Mutations in a minibinder against human hepatic and glial cell adhesion molecule

The target was the Ig-like V-type domain of human hepatic and glial cell adhesion molecule.

Target sequence: VNITSPVRLIHGTVGKSALLSVQYSSTSSDRPVVKWQLKRDKPVTVVQSIGTEVIGTLRPDYRDRIRLFENGSLLLSDLQLADEGTYEVEISITDDTFTGEKTINLTVD

Starting binder sequence: SPLVDQFRRLARFAQDAFDNVDLENDEALERALRLLEGLLRKMERVARRVGDERERRELARILEGFREVLRMFAEQLARNQ

The predicted pose of the binder on its target:
């Protein structure tokens, strides 16, 4: 799975939104397994999905602030200072042996 | 091994998902059962493609552990109803 992004660093503003924009390509048309994490000493899972179907319960601090798109992009709304950091997406598709990975840095002022 | 690495990434995904299921919410539990069954079938297909027999057996043991957790979720759902 190949993941591309037009940006490596996003400058966000408290109370506004950040689009963590990515695209992926694969030799397979099967539904992707998608995971977004905020990378800290212990990674914080933002969202997990098969396609756009979210698995499990979102953390309370994300529940009303995130939207996952079919292309793998993540919209994070109502930005908080604590949202600052490095975000990683992993995308895996059953008929594609290699998992795609991409990181985007977010600053919040 | 790329296949073993892919399986281990899916296993971490499954573990995180299982840890975050709300057992008191029947709709969430039903949705989790459906999606996680699908995920375990994907993991099984990846494991079957591993050429080394010892590695396949180890991955099968990991899958068995996840299937047992999934069965516990189904039992919990039945008790809630």
């Amino acid at each position: 799975v190949n993941i591309t992004s037009p940006v490596r660093l996003i400058h966000g503003t408290v109370g506004k939104s950040a689009l963590l924009s990515v695209q992926y390509s694969s030799t397979s048309s099967d539904r992707p397994v998608v995971k977004w994490q905020l990378k800290r000493d212990k990674p914080v899972t933002v969202v997990q999905s098969i396609g756009t179907e979210v698995i499990g319960t979102l953390r309370p601090d994300y529940r009303d602030r995130i939207r996952l798109f079919e292309n793998g992009s993540l919209l994070l709304s109502d930005l908080q200072l604590a949202d600052e950091g490095t975000y990683e997406v992993e995308i895996s598709i059953t008929d594609d042996t290699f998992t795609g990975e991409k990181t985007i840095n977010l600053t919040v002022d | 091994s790329p296949l073993v690495d892919q399986f281990r990434r899916l296993a971490r995904f499954a573990q995180d998902a299982f840890d975050n299921v709300d057992l008191e919410n029947d709709e969430a539990l039903e949705r989790a059962l459906r999606l996680l069954e699908g995920l375990l079938r994907k993991m099984e297909r990846v494991a079957r493609r591993v050429g080394d027999e010892r590695e396949r057996r180890e991955l099968a043991r990991i899958l068995e552990g996840f299937r047992e957790v999934l069965r516990m979720f189904a039992e919990q759902l039945a008790r809630n109803q």

All structures and binding outcomes described here were computed, not measured.

1. Our model estimated that L39->F, in the binder's second helix, greatly boosted binding. The leucine had only grazed target V33 and I50, whereas the phenylalanine packed against target V33 and T94, so the larger ring may have filled spare room. Elsewhere, binder A17, V21 and D22 gained contacts with target Q48, G56 and T57, respectively, while some first-helix contacts were lost. The benefit could therefore also reflect a change in how the binder sat. This mutant became the parent sequence.

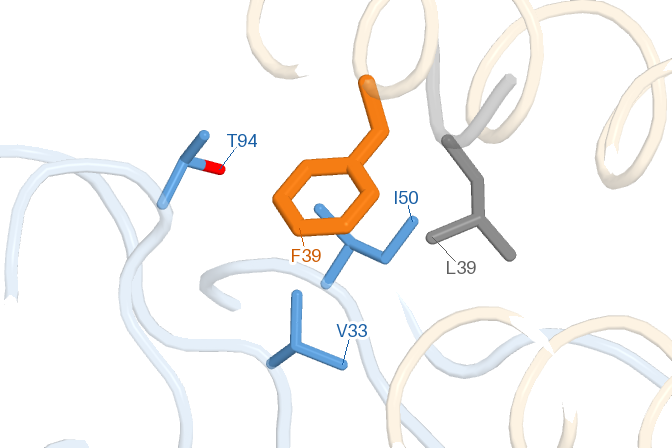
L39->F beside target V33, I50 and T94, with the old side chain gray, the new one orange and target residues blue. Only one of the repeated predictions is pictured each time, with dashes for its possible hydrogen bonds; the discussion ignores those that don't recur across predictions.

2. With F13->M in the first helix and V46->L in the second, the binder was predicted to bind much less strongly. F13 had lain against target V33, K35, Q48, I50 and I55, and V46 against target T94. The mutant could not be placed reliably on the target. Losing the broad aromatic surface of F13 was a plausible cause, but the two mutations were not tested separately. Neither was kept.

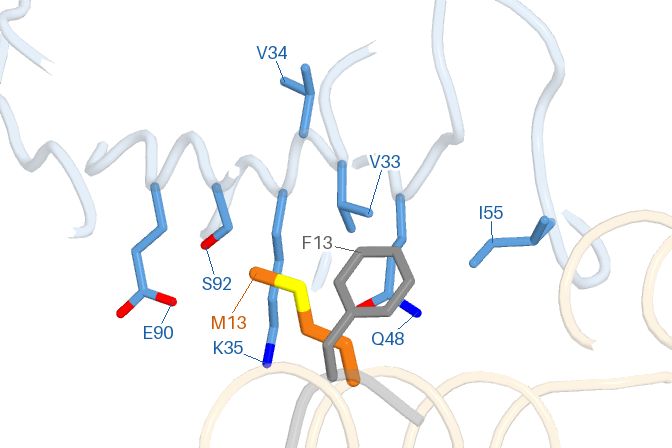
F13->M among target residues including V33, K35, Q48 and I55.

3. R9->Q in the first helix with R49->H in the second — predicted call: far worse. In the parent sequence, R9 formed salt bridges with target E90 and E101, and R49 with target D95. No dependable bound structure emerged for the mutant. Both mutations removed positive charge facing acidic residues, which may explain the loss, although the share of each was unknown. Both arginines stayed.

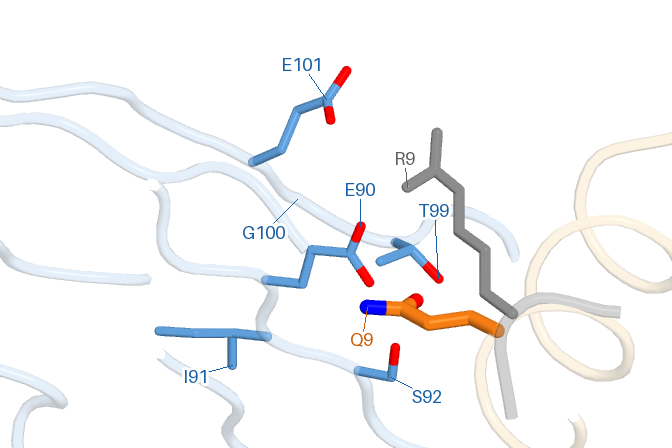
R9->Q laid onto the parent's pose, near target E90, T99 and E101.

4. The predicted effect of V21->T, in the loop between the first two helices, was to strengthen binding. Valine had rested on target G56, while threonine only brushed G56 and T57. Meanwhile, binder L36 gained packing against target I55. Threonine keeps valine's branched shape but swaps a methyl group for a hydroxyl, which may have suited the loop and let the second helix settle. The mutation was carried forward.

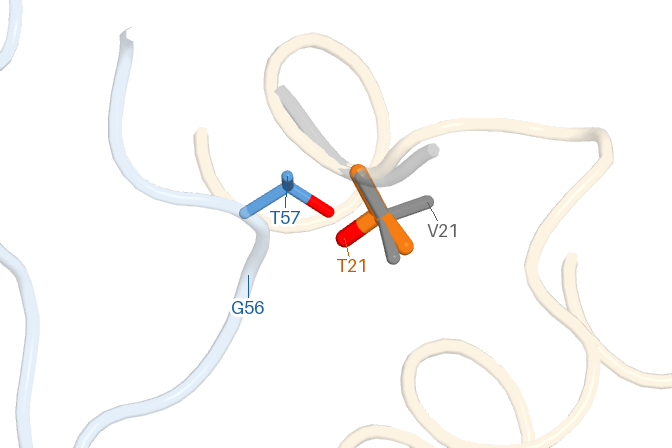
V21->T next to target G56 and T57.

5. Carrying R9->K in the first helix, the binder was expected to bind about as well as the parent sequence. Lysine kept the salt bridge to target E101 and the packing against T99, but gave up arginine's bridge to E90. A long, positive side chain reaching part of this acidic patch appeared to be enough. The parent sequence was unchanged.

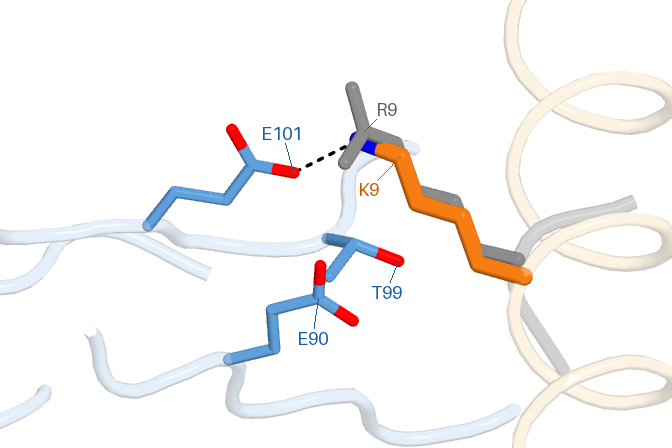
R9->K with target E90, T99 and E101.

6. Our model estimated that N20->S, at the end of the first helix, sharply diminished binding. The backbone hydrogen bond to target T57 survived, but the shorter serine bonded to target Q48 in place of T45. Further along the helix, binder F13 lost its packing against target K35 and its backbone hydrogen bond to Q48, and binder P2 left target F98. New contacts from binder L3, Q6 and L10 evidently did not compensate. Asparagine may have helped position the whole helix, and it was retained.

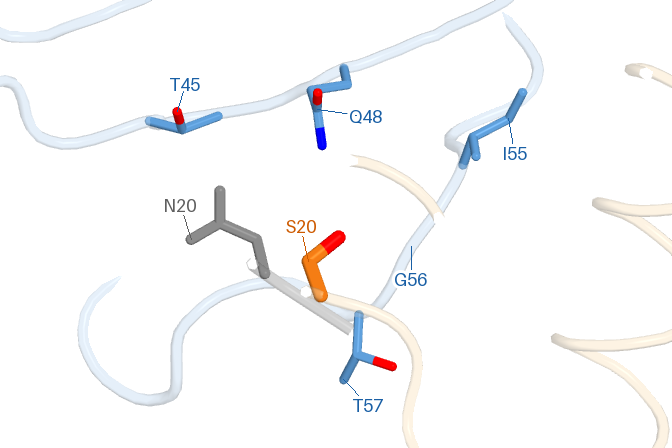
N20->S near target T45, Q48 and T57.

7. When the first helix was given A17->H, the binder was predicted to hold the target far less strongly. Alanine had sat against target I55 and made a backbone hydrogen bond to target Q48. The histidine mutant had no trustworthy placement, so crowding could only be inferred: where the backbone comes this close to the target, there is probably little room for a ring. The mutation was dropped.

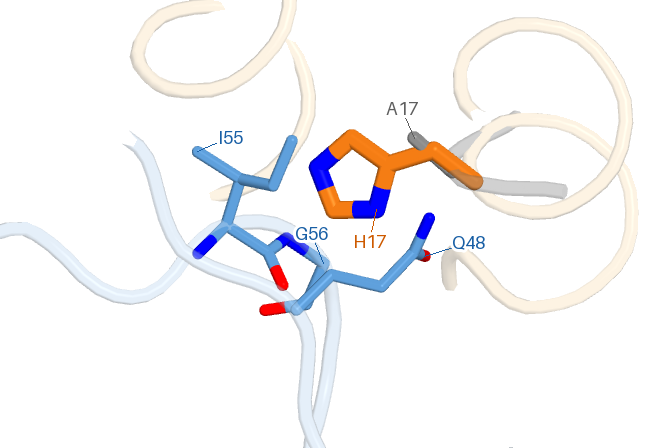
A17->H laid onto the parent's pose, beside target Q48, I55 and G56.

8. N20->H, at the end of the first helix — predicted call: far worse. Histidine preserved the backbone bond to target T57, but merely leaned on target T45, where asparagine had made a hydrogen bond. Binder P2 and F13 lost the same contacts as in the serine mutant. Since a smaller and a larger polar residue caused similar rearrangements, asparagine's particular reach and bonding geometry seemed to matter. N20 stayed.

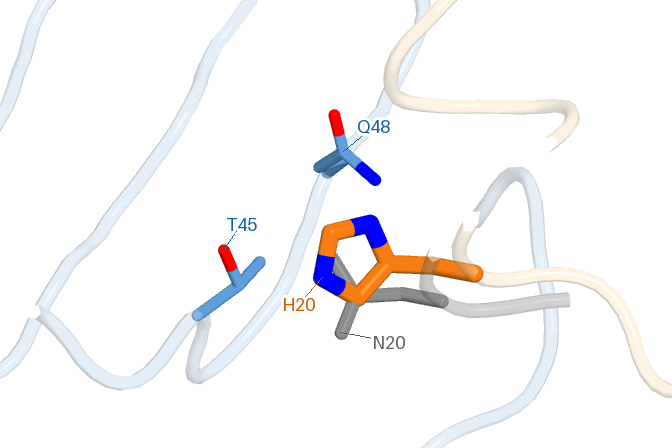
N20->H with target T45 and Q48.

9. What T21->S did to modelled binding was weaken it. Both residues made only glancing contact with target G56 and T57 from the binder's loop, but with serine the neighboring N20 lost its backbone hydrogen bond to target T57. Removing the branch may have loosened the loop enough to disturb that pairing. Threonine was kept.

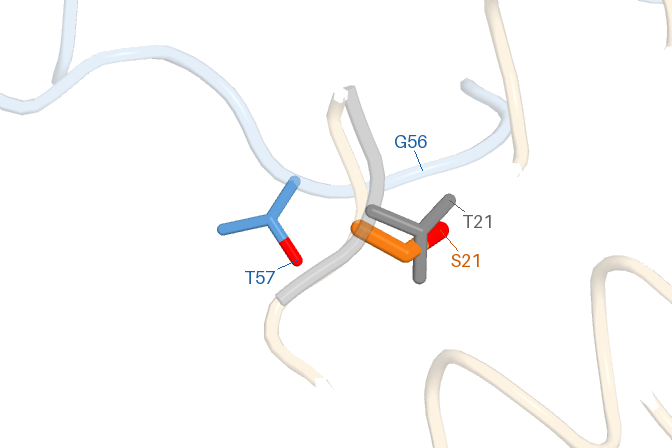
T21->S beside target G56 and T57.

10. Carrying L35->V in the second helix, the binder was predicted to bind far worse than the parent sequence. Leucine had packed against target E53 and I55, and valine met I50 and I55 instead. Valine is shorter and less favorable in a helix, which may have contributed, but this modest exchange of contacts did not explain so large a loss. The mutant was set aside.

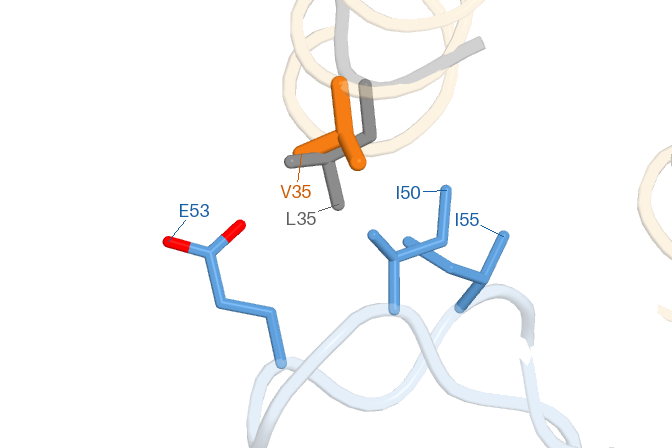
L35->V with target I50, E53 and I55.

11. Our model estimated that F13->L, in the first helix, greatly diminished binding. Leucine still touched target V33 and K35 and kept the backbone bond to Q48, but no longer packed against Q48, I50 or I55. Binder A17 also lost its bond to target Q48, and binder L36 its contact with target I55. Hydrophobic character alone seemed insufficient without the ring's breadth, a reading consistent with the earlier double mutant containing methionine here. F13 remained.

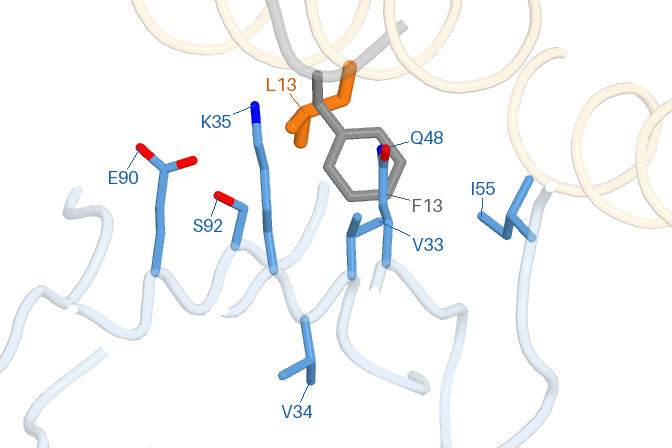
F13->L among target residues including V33, K35, Q48 and I55.

12. With T21->I in the loop, the binder was expected to bind less strongly. Isoleucine pressed against target G56, as valine had, where threonine only skimmed G56 and T57. Closer packing here thus brought no predicted advantage. Taken with valine and serine, the result suggested that this position preferred a residue both branched and polar. The parent sequence kept T21.

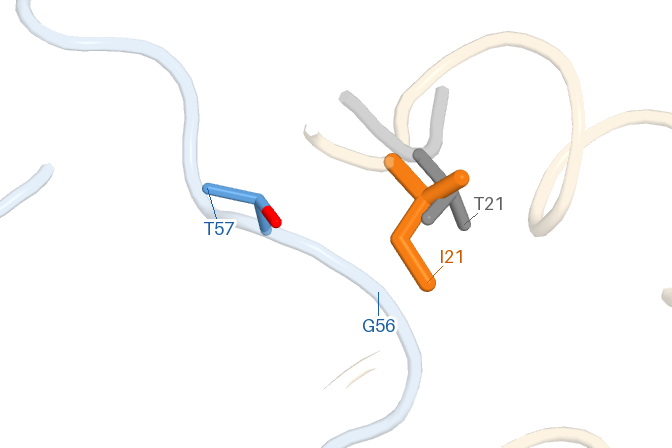
T21->I next to target G56 and T57.

13. R49->N, in the second helix — predicted call: worse. Arginine was only marginally in contact with target D95 in the parent sequence, and asparagine had no consistent partner. Opposite charges attract even without close contact, so removing the positive charge near that aspartate may have been the cost. The mutation was not adopted.

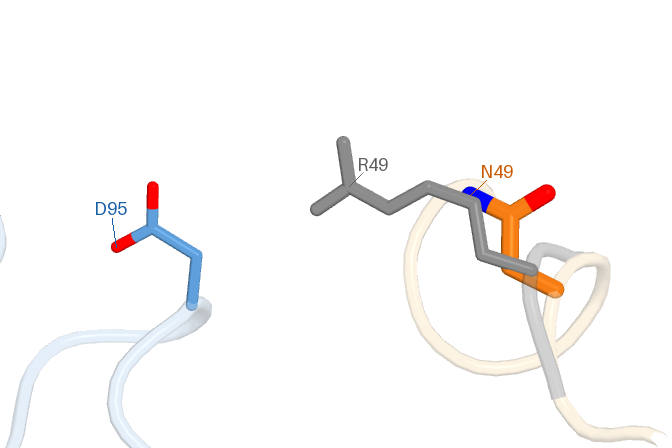
R49->N with target D95.

14. The computed effect of R49->K, at the same second-helix site, was to leave binding about as it was. Lysine did not maintain arginine's faint contact with target D95, yet it avoided the penalty seen with asparagine. This supported the inference that charge mattered more here than direct contact. R49 stayed in the parent sequence.

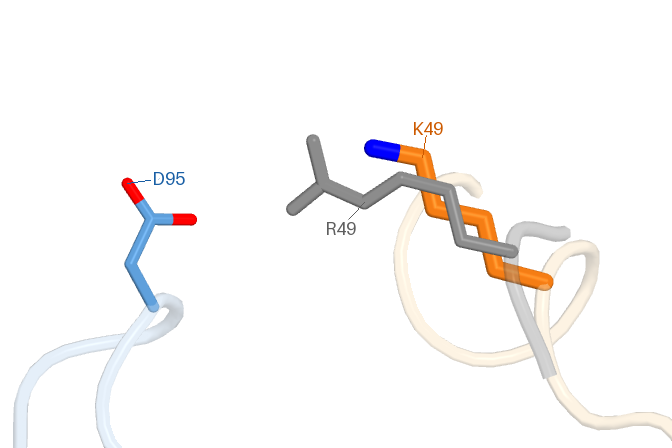
R49->K with target D95.

15. Carrying V46->R in the second helix, the binder was predicted to bind better than the parent sequence. Valine had simply packed against target T94, whereas arginine hydrogen-bonded to the T94 backbone and to target T97. Binder F39 lost its own contact with T94. A long hydrogen-bond donor probably suited this target loop, which is rich in threonine and aspartate. The mutant became the new parent sequence.

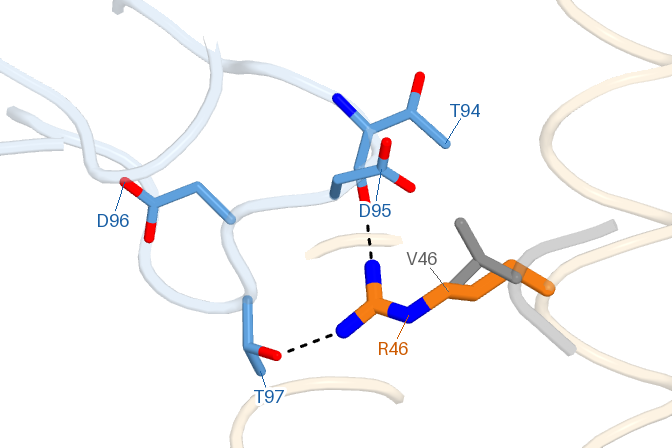
V46->R beside target T94, D95, D96 and T97.

16. Our model estimated that Q6->M in the first helix, together with F39->L in the second, boosted binding. Glutamine had hydrogen-bonded to the backbone of target I93 and D96 and touched T97; methionine lay against target S92 and T94 instead. The restored leucine packed against target V33 and I50, where phenylalanine had by then reached only V33. Binder R9, A32 and K42 gained packing against target E90, I55 and D30, respectively, while R46 lost its bond to the T94 backbone. Neither mutation could be credited alone. Phenylalanine's early advantage may have depended on surroundings that had since changed. Both mutations were carried forward.

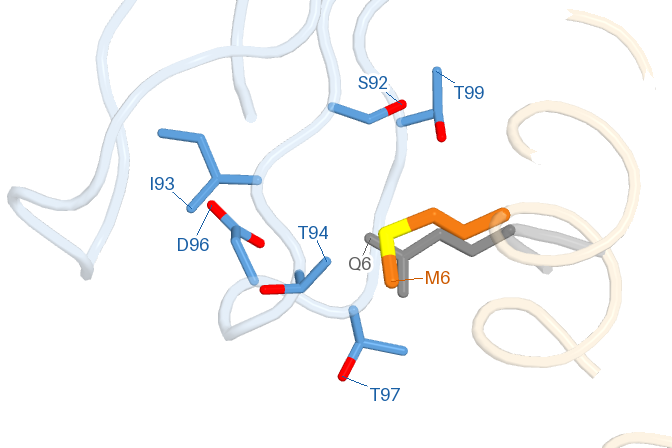
Q6->M near target S92, I93, T94, D96 and T97.

17. With E30->R in the second helix, the binder was predicted to bind about as strongly as before. Neither side chain made a lasting contact with the target, which probably explained why even a charge reversal made little difference. The mutation was not kept.

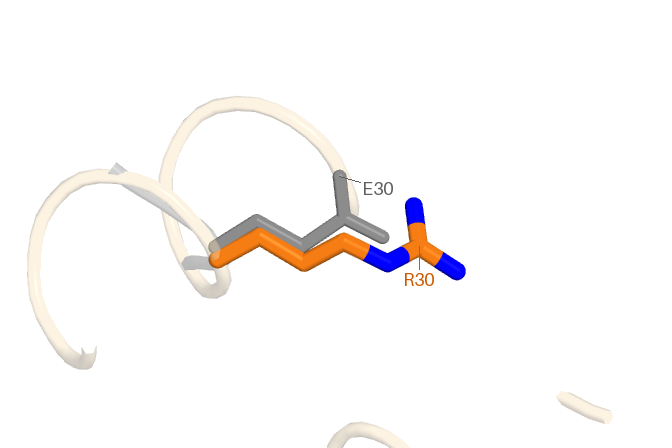
E30->R, with no target residue close enough to be drawn.

The best design overall was mutant 16, which was predicted to bind far better than the starting binder and had a confidently modelled interface. It carried Q6->M, V21->T and V46->R, with position 39 back at its original leucine.

Final binder sequence: SPLVDMFRRLARFAQDAFDNTDLENDEALERALRLLEGLLRKMERRARRVGDERERRELARILEGFREVLRMFAEQLARNQ

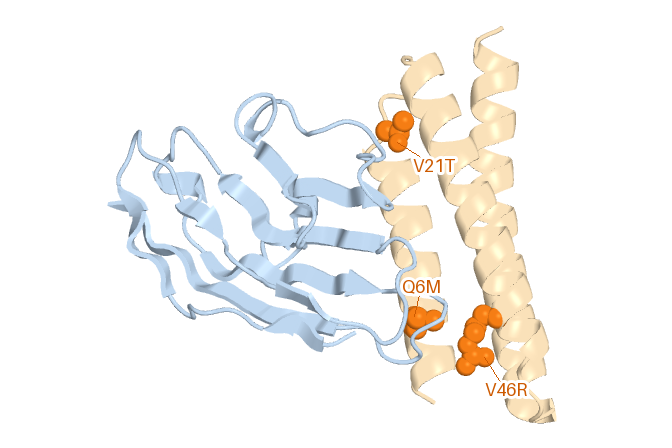
The whole final complex, with the target pale blue, the binder pale orange and the side chains that differ from the start as orange spheres.

The predictions favored a binder that covered target V33, I50 and I55 with closely fitted nonpolar side chains: an aromatic ring at binder position 13, a small alanine at 17 and leucine at 35. Position 39 accommodated phenylalanine or leucine, the latter doing well alongside methionine at 6. Near target T45 and T57, the favored binder residues were asparagine at 20 and the branched, polar threonine at 21.

Toward the target's acidic and polar surfaces, the predictions favored long, positive side chains. These were arginine or lysine at binder position 9, facing target E90 and E101, the same choice at 49 near target D95, and arginine at 46 against target T94 and T97. They argued against shrinking binder F13 or L35, enlarging A17, replacing N20, making position 21 unbranched or purely hydrophobic, and removing positive charge opposite the target's acidic residues.